Client: Which surface of the target does the binder cover?

Consultant: The target is leucine-rich repeat-containing protein 71 from Habropoda laboriosa. The minibinder pairs with an exposed strand, covering hydrophobic helix side chains on one side and a partly polar sheet on the other. All structures and binding outcomes here are computed, not measured.

Client: The target sequence is: MQMYNTVTILKLSDCKINAYGVMQIAEMTKNIGCLEELNLDMNPNAQENYHLLCTPAGSLQYLSLRLCNITDEGVEKIAKELRYQDPPNNPKLIILNLAHNHVTKDGAFHVARMLRTNRRSLRCLVLLGNRICDEGASLILQELRMYP

The starting binder is: MELLAIFYDEDDDDDDDVYLLIFYDEDNGKVRVYLFSASTGDLRLLATAPSIEEFEENADPIAKAILR

The predicted pose of the binder on its target:
């Protein structure tokens, strides 16, 4: 499918998009270059490929993944794309919404390490409605802490 | 408390990373906004808001305001 280079916002909430579909969208974001905002809320069967939307080759600044049945495995893959890499990359994603998923303290650890090293793009992470608990919040604070 | 969101604003001339952390205080039914200093580990309460439902309704508009 060929898309025009003027599309900046795409909403595909509750569209039964699977992992293969996410891969196709990720390729589109590399080729079109103008897509800035993508909403994939309520597509619960694609967590193995959501990280492909976070690569620096893509164009997205905003990604919403509410109610996507994302577990610690899925968030780890996303975090690995967004954290510091050697050689350095330039991730473009500014806002990531992971509300109402299944992230626990183990996923929170990966998020915290990603946040510590992604100091140039990601500015907002929504975690409402996960299972991070006090332990997960404490892990995030501990990982963000620098020695004075 | 439940961690709801993390905001980070880059400051190129400061060695300290400062985060805005938003928590839901389940016992009191309040959303609490803290400033967290990475260098000191201090949490300073900046604000409270009346409910988690209000935060949920406004989370996306608030996040998108960062893009503009």
């Amino acid at each position: 499918m060929q898309m025009y280079n003027t599309v900046t916002i795409l909403k595909l909430s509750d569209c039964k998009i699977n992992a293969y579909g996410v891969m196709q969208i990720a390729e589109m974001t590399k080729n079109i270059g103008c897509l800035e905002e993508l909403n994939l809320d309520m597509n619960p069967n694609a967590q193995e490929n959501y990280h492909l939307l976070c690569t620096p080759a893509g164009s997205l600044q905003y990604l919403s993944l509410r109610l996507c049945n994302i577990t610690d495995e899925g968030v780890e893959k996303i975090a690995k794309e967004l954290r510091y890499q050697d050689p350095p990359n330039n991730p473009k994603l500014i806002i990531l919404n992971l509300a109402h998923n299944h992230v626990t303290k183990d996923g929170a650890f990966h998020v915290a390490r990603m946040l510590r090293t992604n100091r140039r793009s990601l500015r907002c992470l929504v975690l409402l409605g996960n299972r991070i608990c006090d332990e997960g919040a404490s892990l995030i604070l501990q990982e963000l802490r620098m020695y004075p | 408390m439940e961690l709801l969101a993390i905001f980070y604003d880059e400051d190129d001339d400061d060695d300290d990373d400062v985060y805005l952390l938003i928590f839901y205080d389940e016992d009191n039914g309040k959303v609490r906004v803290y400033l967290f200093s990475a260098s000191t580990g201090d949490l300073r309460l900046l604000a409270t808001a009346p409910s988690i439902e209000e935060f949920e309704e406004n989370a996306d508009p608030i996040a998108k305001a960062i893009l503009r």

What do L4E and L67M do?

Consultant: This mutant is far less likely to bind, by the model. In the start, binder L4 pairs its backbone with target L127 and L128, while binder L67 rests against target I94 and I95. The mutant has no reliable placement. A charge beside L128 may be costly, but the methionine could also contribute.

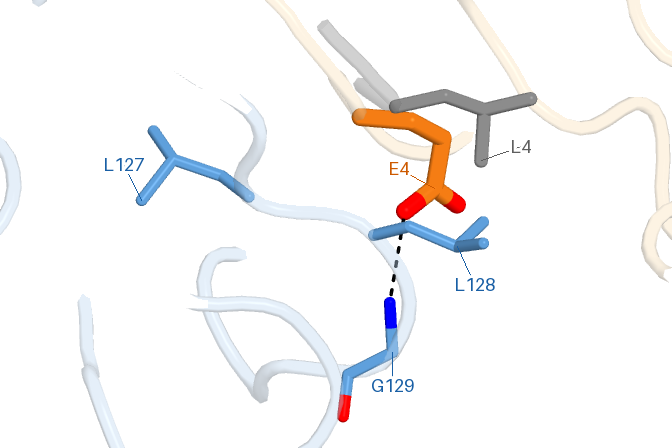
L4E near target L127, L128 and G129, with the old side chain gray, the new one orange and target residues blue. Here and below, any dashes link polar atoms that lie close in one sampled model; the text goes by what most predictions agree on, which may be fewer bonds.

Client: What about D14G with R68E?

Consultant: The mutant ranks about level with the start, which remains the incumbent. Binder loop position 14 has no lasting contact either way, and R68 only grazes target E37 before glutamate loses that touch. Both positions seem peripheral.

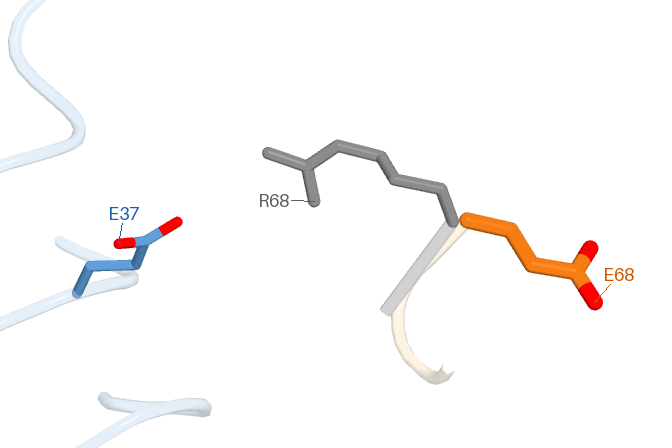
R68E beside target E37.

Client: And L4S with D17W?

Consultant: The modelled interaction gets weaker. Serine keeps the backbone pairing and still meets target L128, though with less nonpolar surface to offer. Tryptophan stays against target M146 but loses the aspartate's salt bridge to target R119. Either loss could matter.

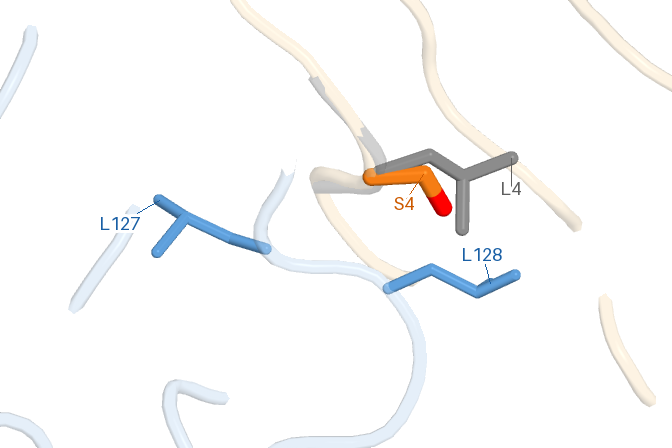
L4S beside target L127 and L128.

Client: How do E10P and E56D fare?

Consultant: They rank better, and the mutant becomes the incumbent. Proline shifts the loop's contact from target R120 to R123. In the binder's first helix, D56 still lies against target H100 and L128, and adds a hydrogen bond to H100 and a salt bridge to target R66. The shorter acid may position its charge better, though proline could share the credit.

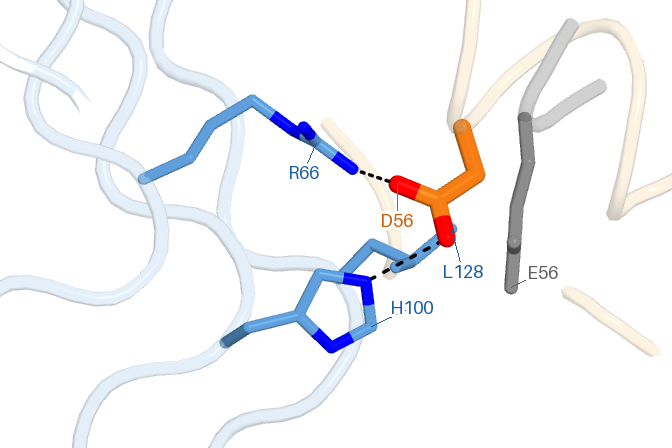
E56D with target R66, H100 and L128.

Client: What happens with A38F and I52F?

Consultant: They are predicted to be severely damaging, and the model cannot place the binder with confidence. In the incumbent, loop residue A38 makes backbone hydrogen bonds with target R145 and M146, and helix residue I52 leans on target L128. Either site may lack room for a ring.

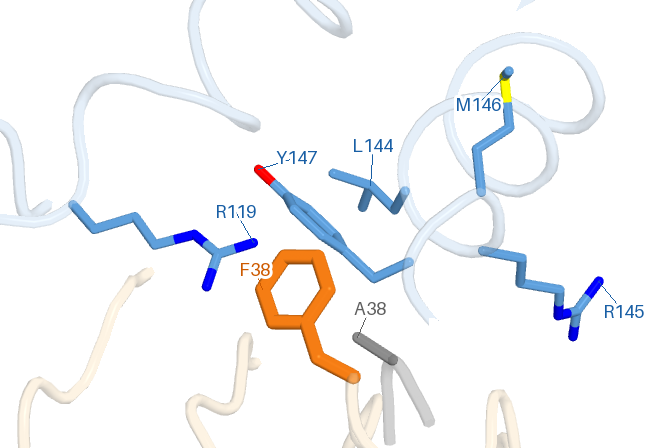
A38F near target R119, R145 and M146.

Client: And D17E with F23M?

Consultant: These are predicted to be tolerated, with no real gain, so the incumbent stays. Glutamate preserves the salt bridge to target R119 and touches target M146, suggesting that either acid serves. Methionine gives up only F23's faint contact with target A137.

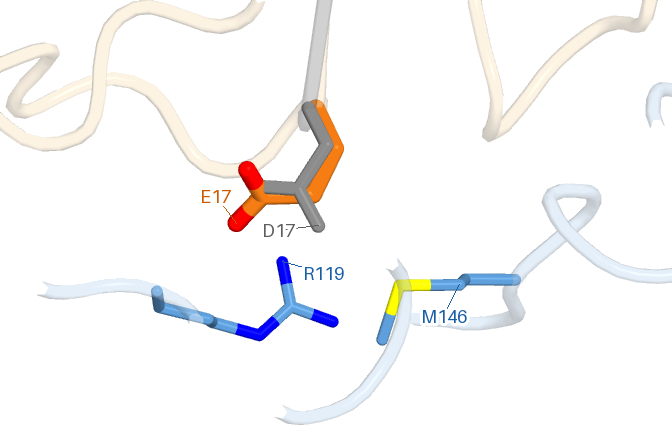
D17E with target R119 and M146.

Client: What comes of A38L and D56I?

Consultant: The mutant ranks far worse. The binder shifts, and leucine meets target R119 in place of alanine's backbone bonds to R145 and M146. Isoleucine cannot make aspartate's polar links to target R66 and H100, and holds no lasting contact. Two anchors go together, so neither can be singled out.

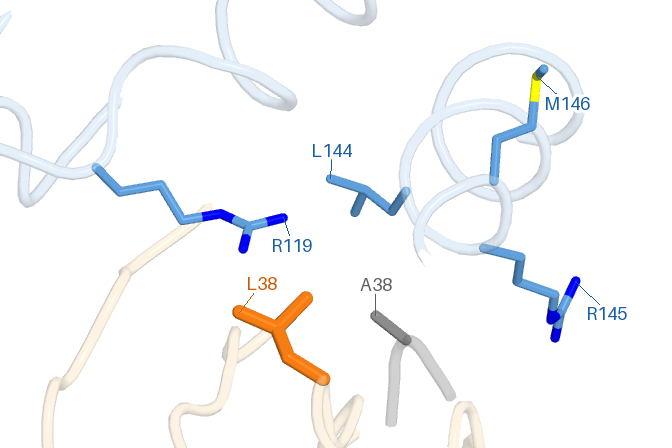
A38L near target R119, R145 and M146.

Client: How about D9S with A38I?

Consultant: The modelled interaction becomes much weaker. Serine drops the salt bridge from binder D9 to target R123. Isoleucine touches target R119 and Y147 but forfeits the backbone bonds to R145 and M146. Bulk at position 38 may hold the two backbones apart.

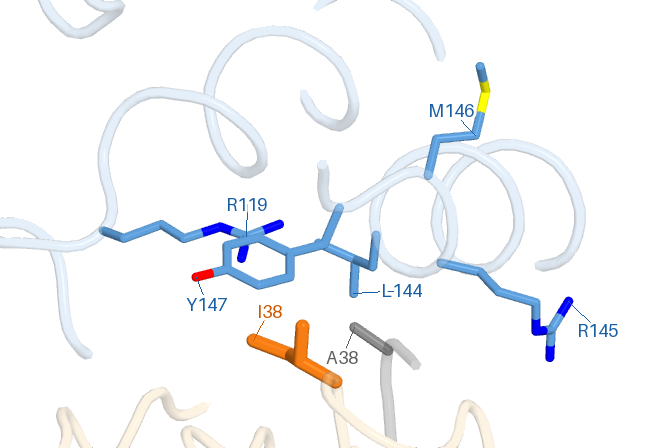
A38I near target R119, R145, M146 and Y147.

Client: What do D9E and F36Y do?

Consultant: They are predicted to be advantageous, and both join the incumbent. On the binder's third strand, tyrosine keeps phenylalanine's contact with target L141, loses the one with R145, and adds a hydrogen bond to the L141 backbone. That bond is a plausible source of the gain. E9 only brushes target R123, so the old salt bridge appears dispensable.

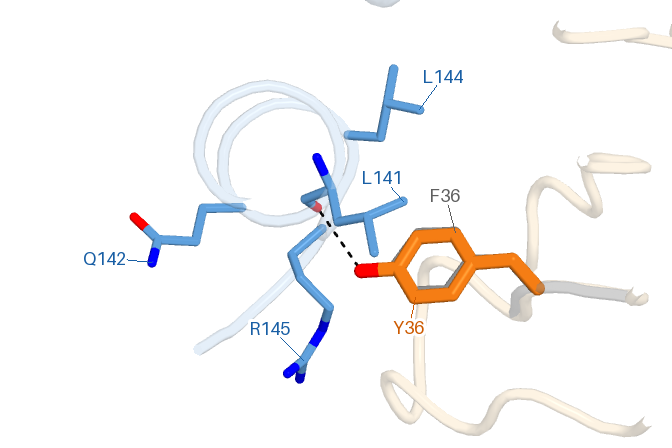
F36Y with target L141, L144 and R145.

Client: And L3Y with F23Y?

Consultant: Binding is much less likely, by the model, and no dependable arrangement emerges. In the incumbent, strand residue L3 sits against target A137, which binder F23 just reaches. Two larger, more polar side chains may crowd that spot.

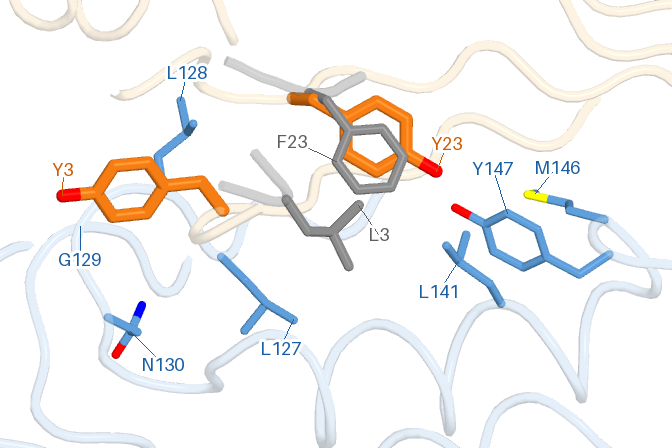
L3Y and F23Y near target L127, G129 and L141.

Client: What about A59V with K64R?

Consultant: Together they are predicted to be harmless but no improvement, and neither is kept. Valine touches target V126 as alanine does. In the binder's second helix, arginine repeats lysine's salt bridge to target E37 and its contact with Y62. Binder D60 loses its hydrogen bond to target N97.

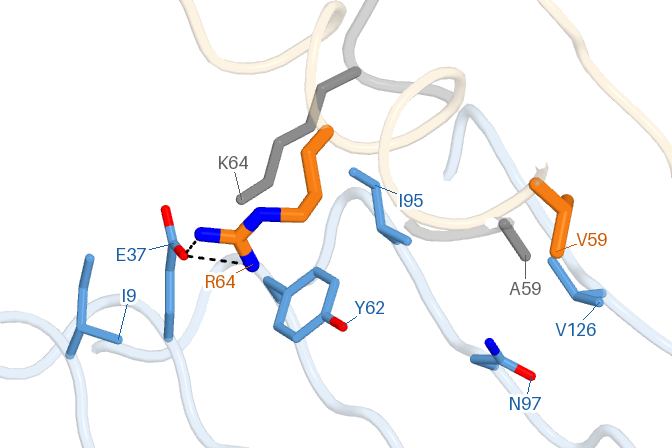
K64R and A59V with target E37, Y62 and V126.

Client: How do A38N and D60Y turn out?

Consultant: They rank far below the incumbent. Asparagine retains the backbone bonds to target R145 and M146 and adds a bond to the L144 backbone. Tyrosine trades aspartate's hydrogen bond to target N97 for contact with S64, I95 and N97. Burying polar groups under a ring may be costly, but the contacts do not clearly explain so large a drop.

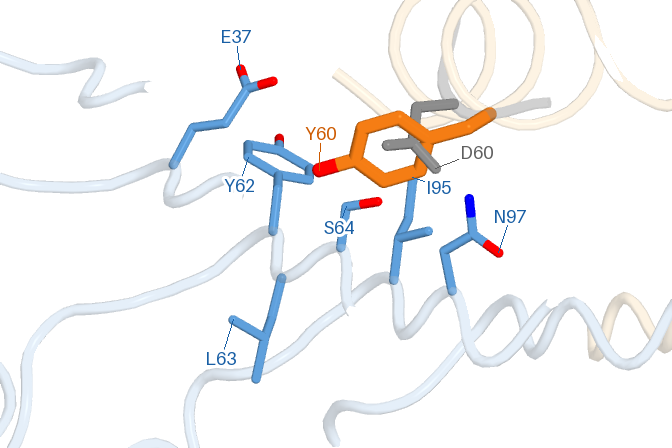
D60Y with target S64, I95 and N97.

Client: And I6Q with D14E?

Consultant: The pair is predicted to be very harmful, leaving the binder's position uncertain. In the incumbent, I6 pairs its backbone with target L125 and nestles against L115 and I140, whereas D14 merely skims target M146. A polar amide in that hydrophobic patch is the likelier cause.

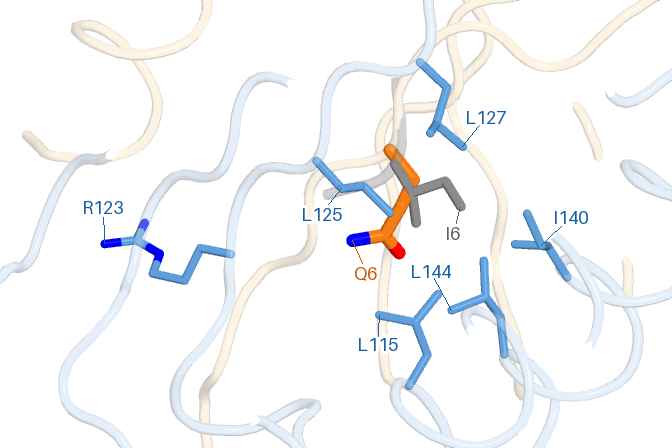
I6Q near target L115, L125 and I140.

Client: What happens with L21F and A59V?

Consultant: The modelled interaction gets stronger, making this the new incumbent. On the binder's second strand, L21 hardly reaches target L141, while phenylalanine spreads across I140, L141 and L144. V59 keeps the contact with target V126. The ring probably fills spare hydrophobic space, although valine may also help.

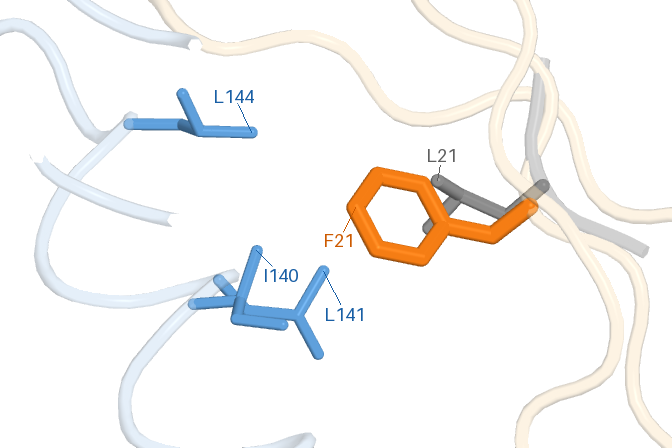
L21F with target I140, L141 and L144.

Client: How about K64R with L67V?

Consultant: This mutant is less likely to bind, by the model. Arginine maintains the contacts with target E37 and Y62. Valine keeps target I95 and gains contact and a backbone hydrogen bond with R123, but loses leucine's reach to E37 and I94. It may be too short for this end of the helix.

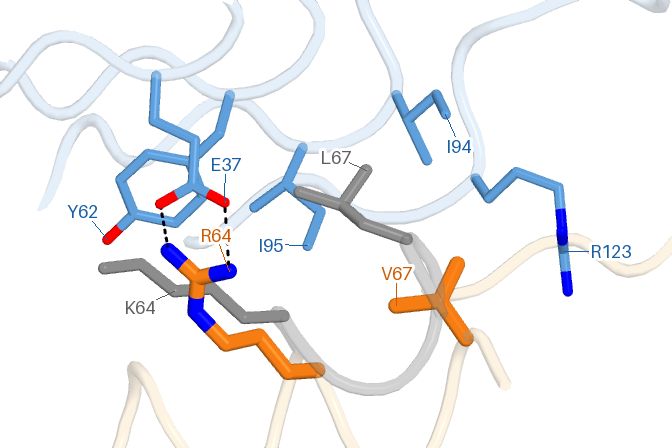
L67V and K64R with target E37, Y62, I94, I95 and R123, the old binder laid onto the new pose.

Client: And L45F with K64R?

Consultant: It ranks worse, and the incumbent stands. Position 45, on the binder's fourth strand, stays clear of the target with either residue. R64 keeps the salt bridge to target E37, while binder D60 again loses its bond to target N97. Arginine may disturb that neighbour, or phenylalanine the binder's own fold; the contacts leave this open.

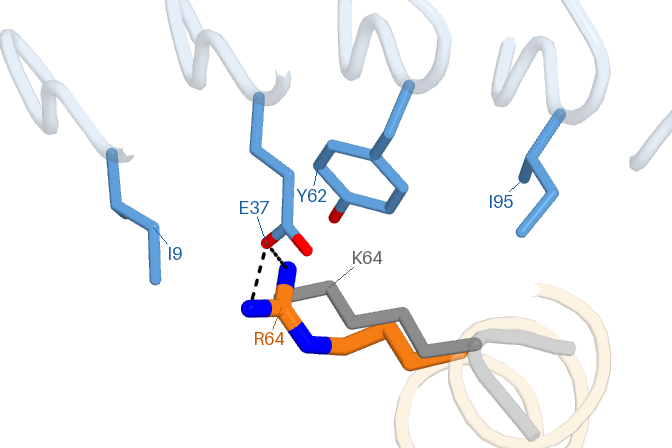
K64R with target E37 and Y62.

Client: Which design is best overall?

Consultant: The one carrying D9E, E10P, L21F, F36Y, E56D and A59V. It ranks far better than the start, with a confidently predicted interface.

Its sequence is: MELLAIFYEPDDDDDDDVYLFIFYDEDNGKVRVYLYSASTGDLRLLATAPSIEEFDENVDPIAKAILR

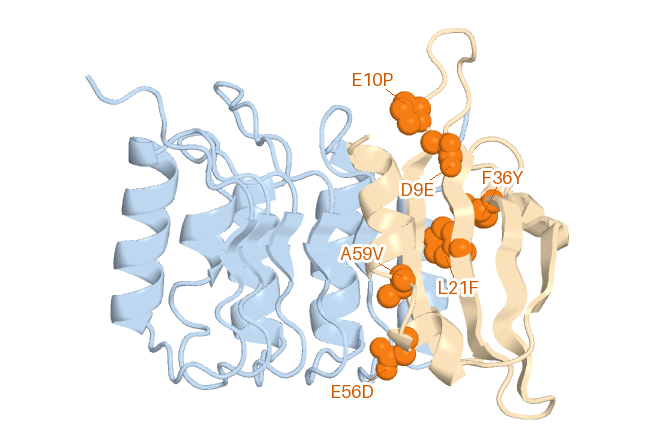
The final complex, with the target pale blue, the binder pale orange and side chains that differ from the start as orange spheres.

Client: So what does this target want from a binder?

Consultant: The predictions favor a strand whose backbone pairs with target R123, L125, L127 and L128, with hydrophobic L4 and I6 along it. Over the target helix bearing I140, L141 and L144, they favor phenylalanine at binder 21 and a hydrogen-bonding tyrosine at 36. Alanine at 38 suits the close backbone approach to target R145 and M146.

Around that core, they favor an acid at binder 17 for target R119, aspartate at 56 for R66 and H100, aspartate at 60 for N97, lysine at 64 for E37, and leucine at 67 for I94 and I95. They argue against polar residues at binder 4 and 6, larger ones at 38, and tyrosines at 3 and 23 together. Since mutations come in pairs, each single-position preference remains an inference.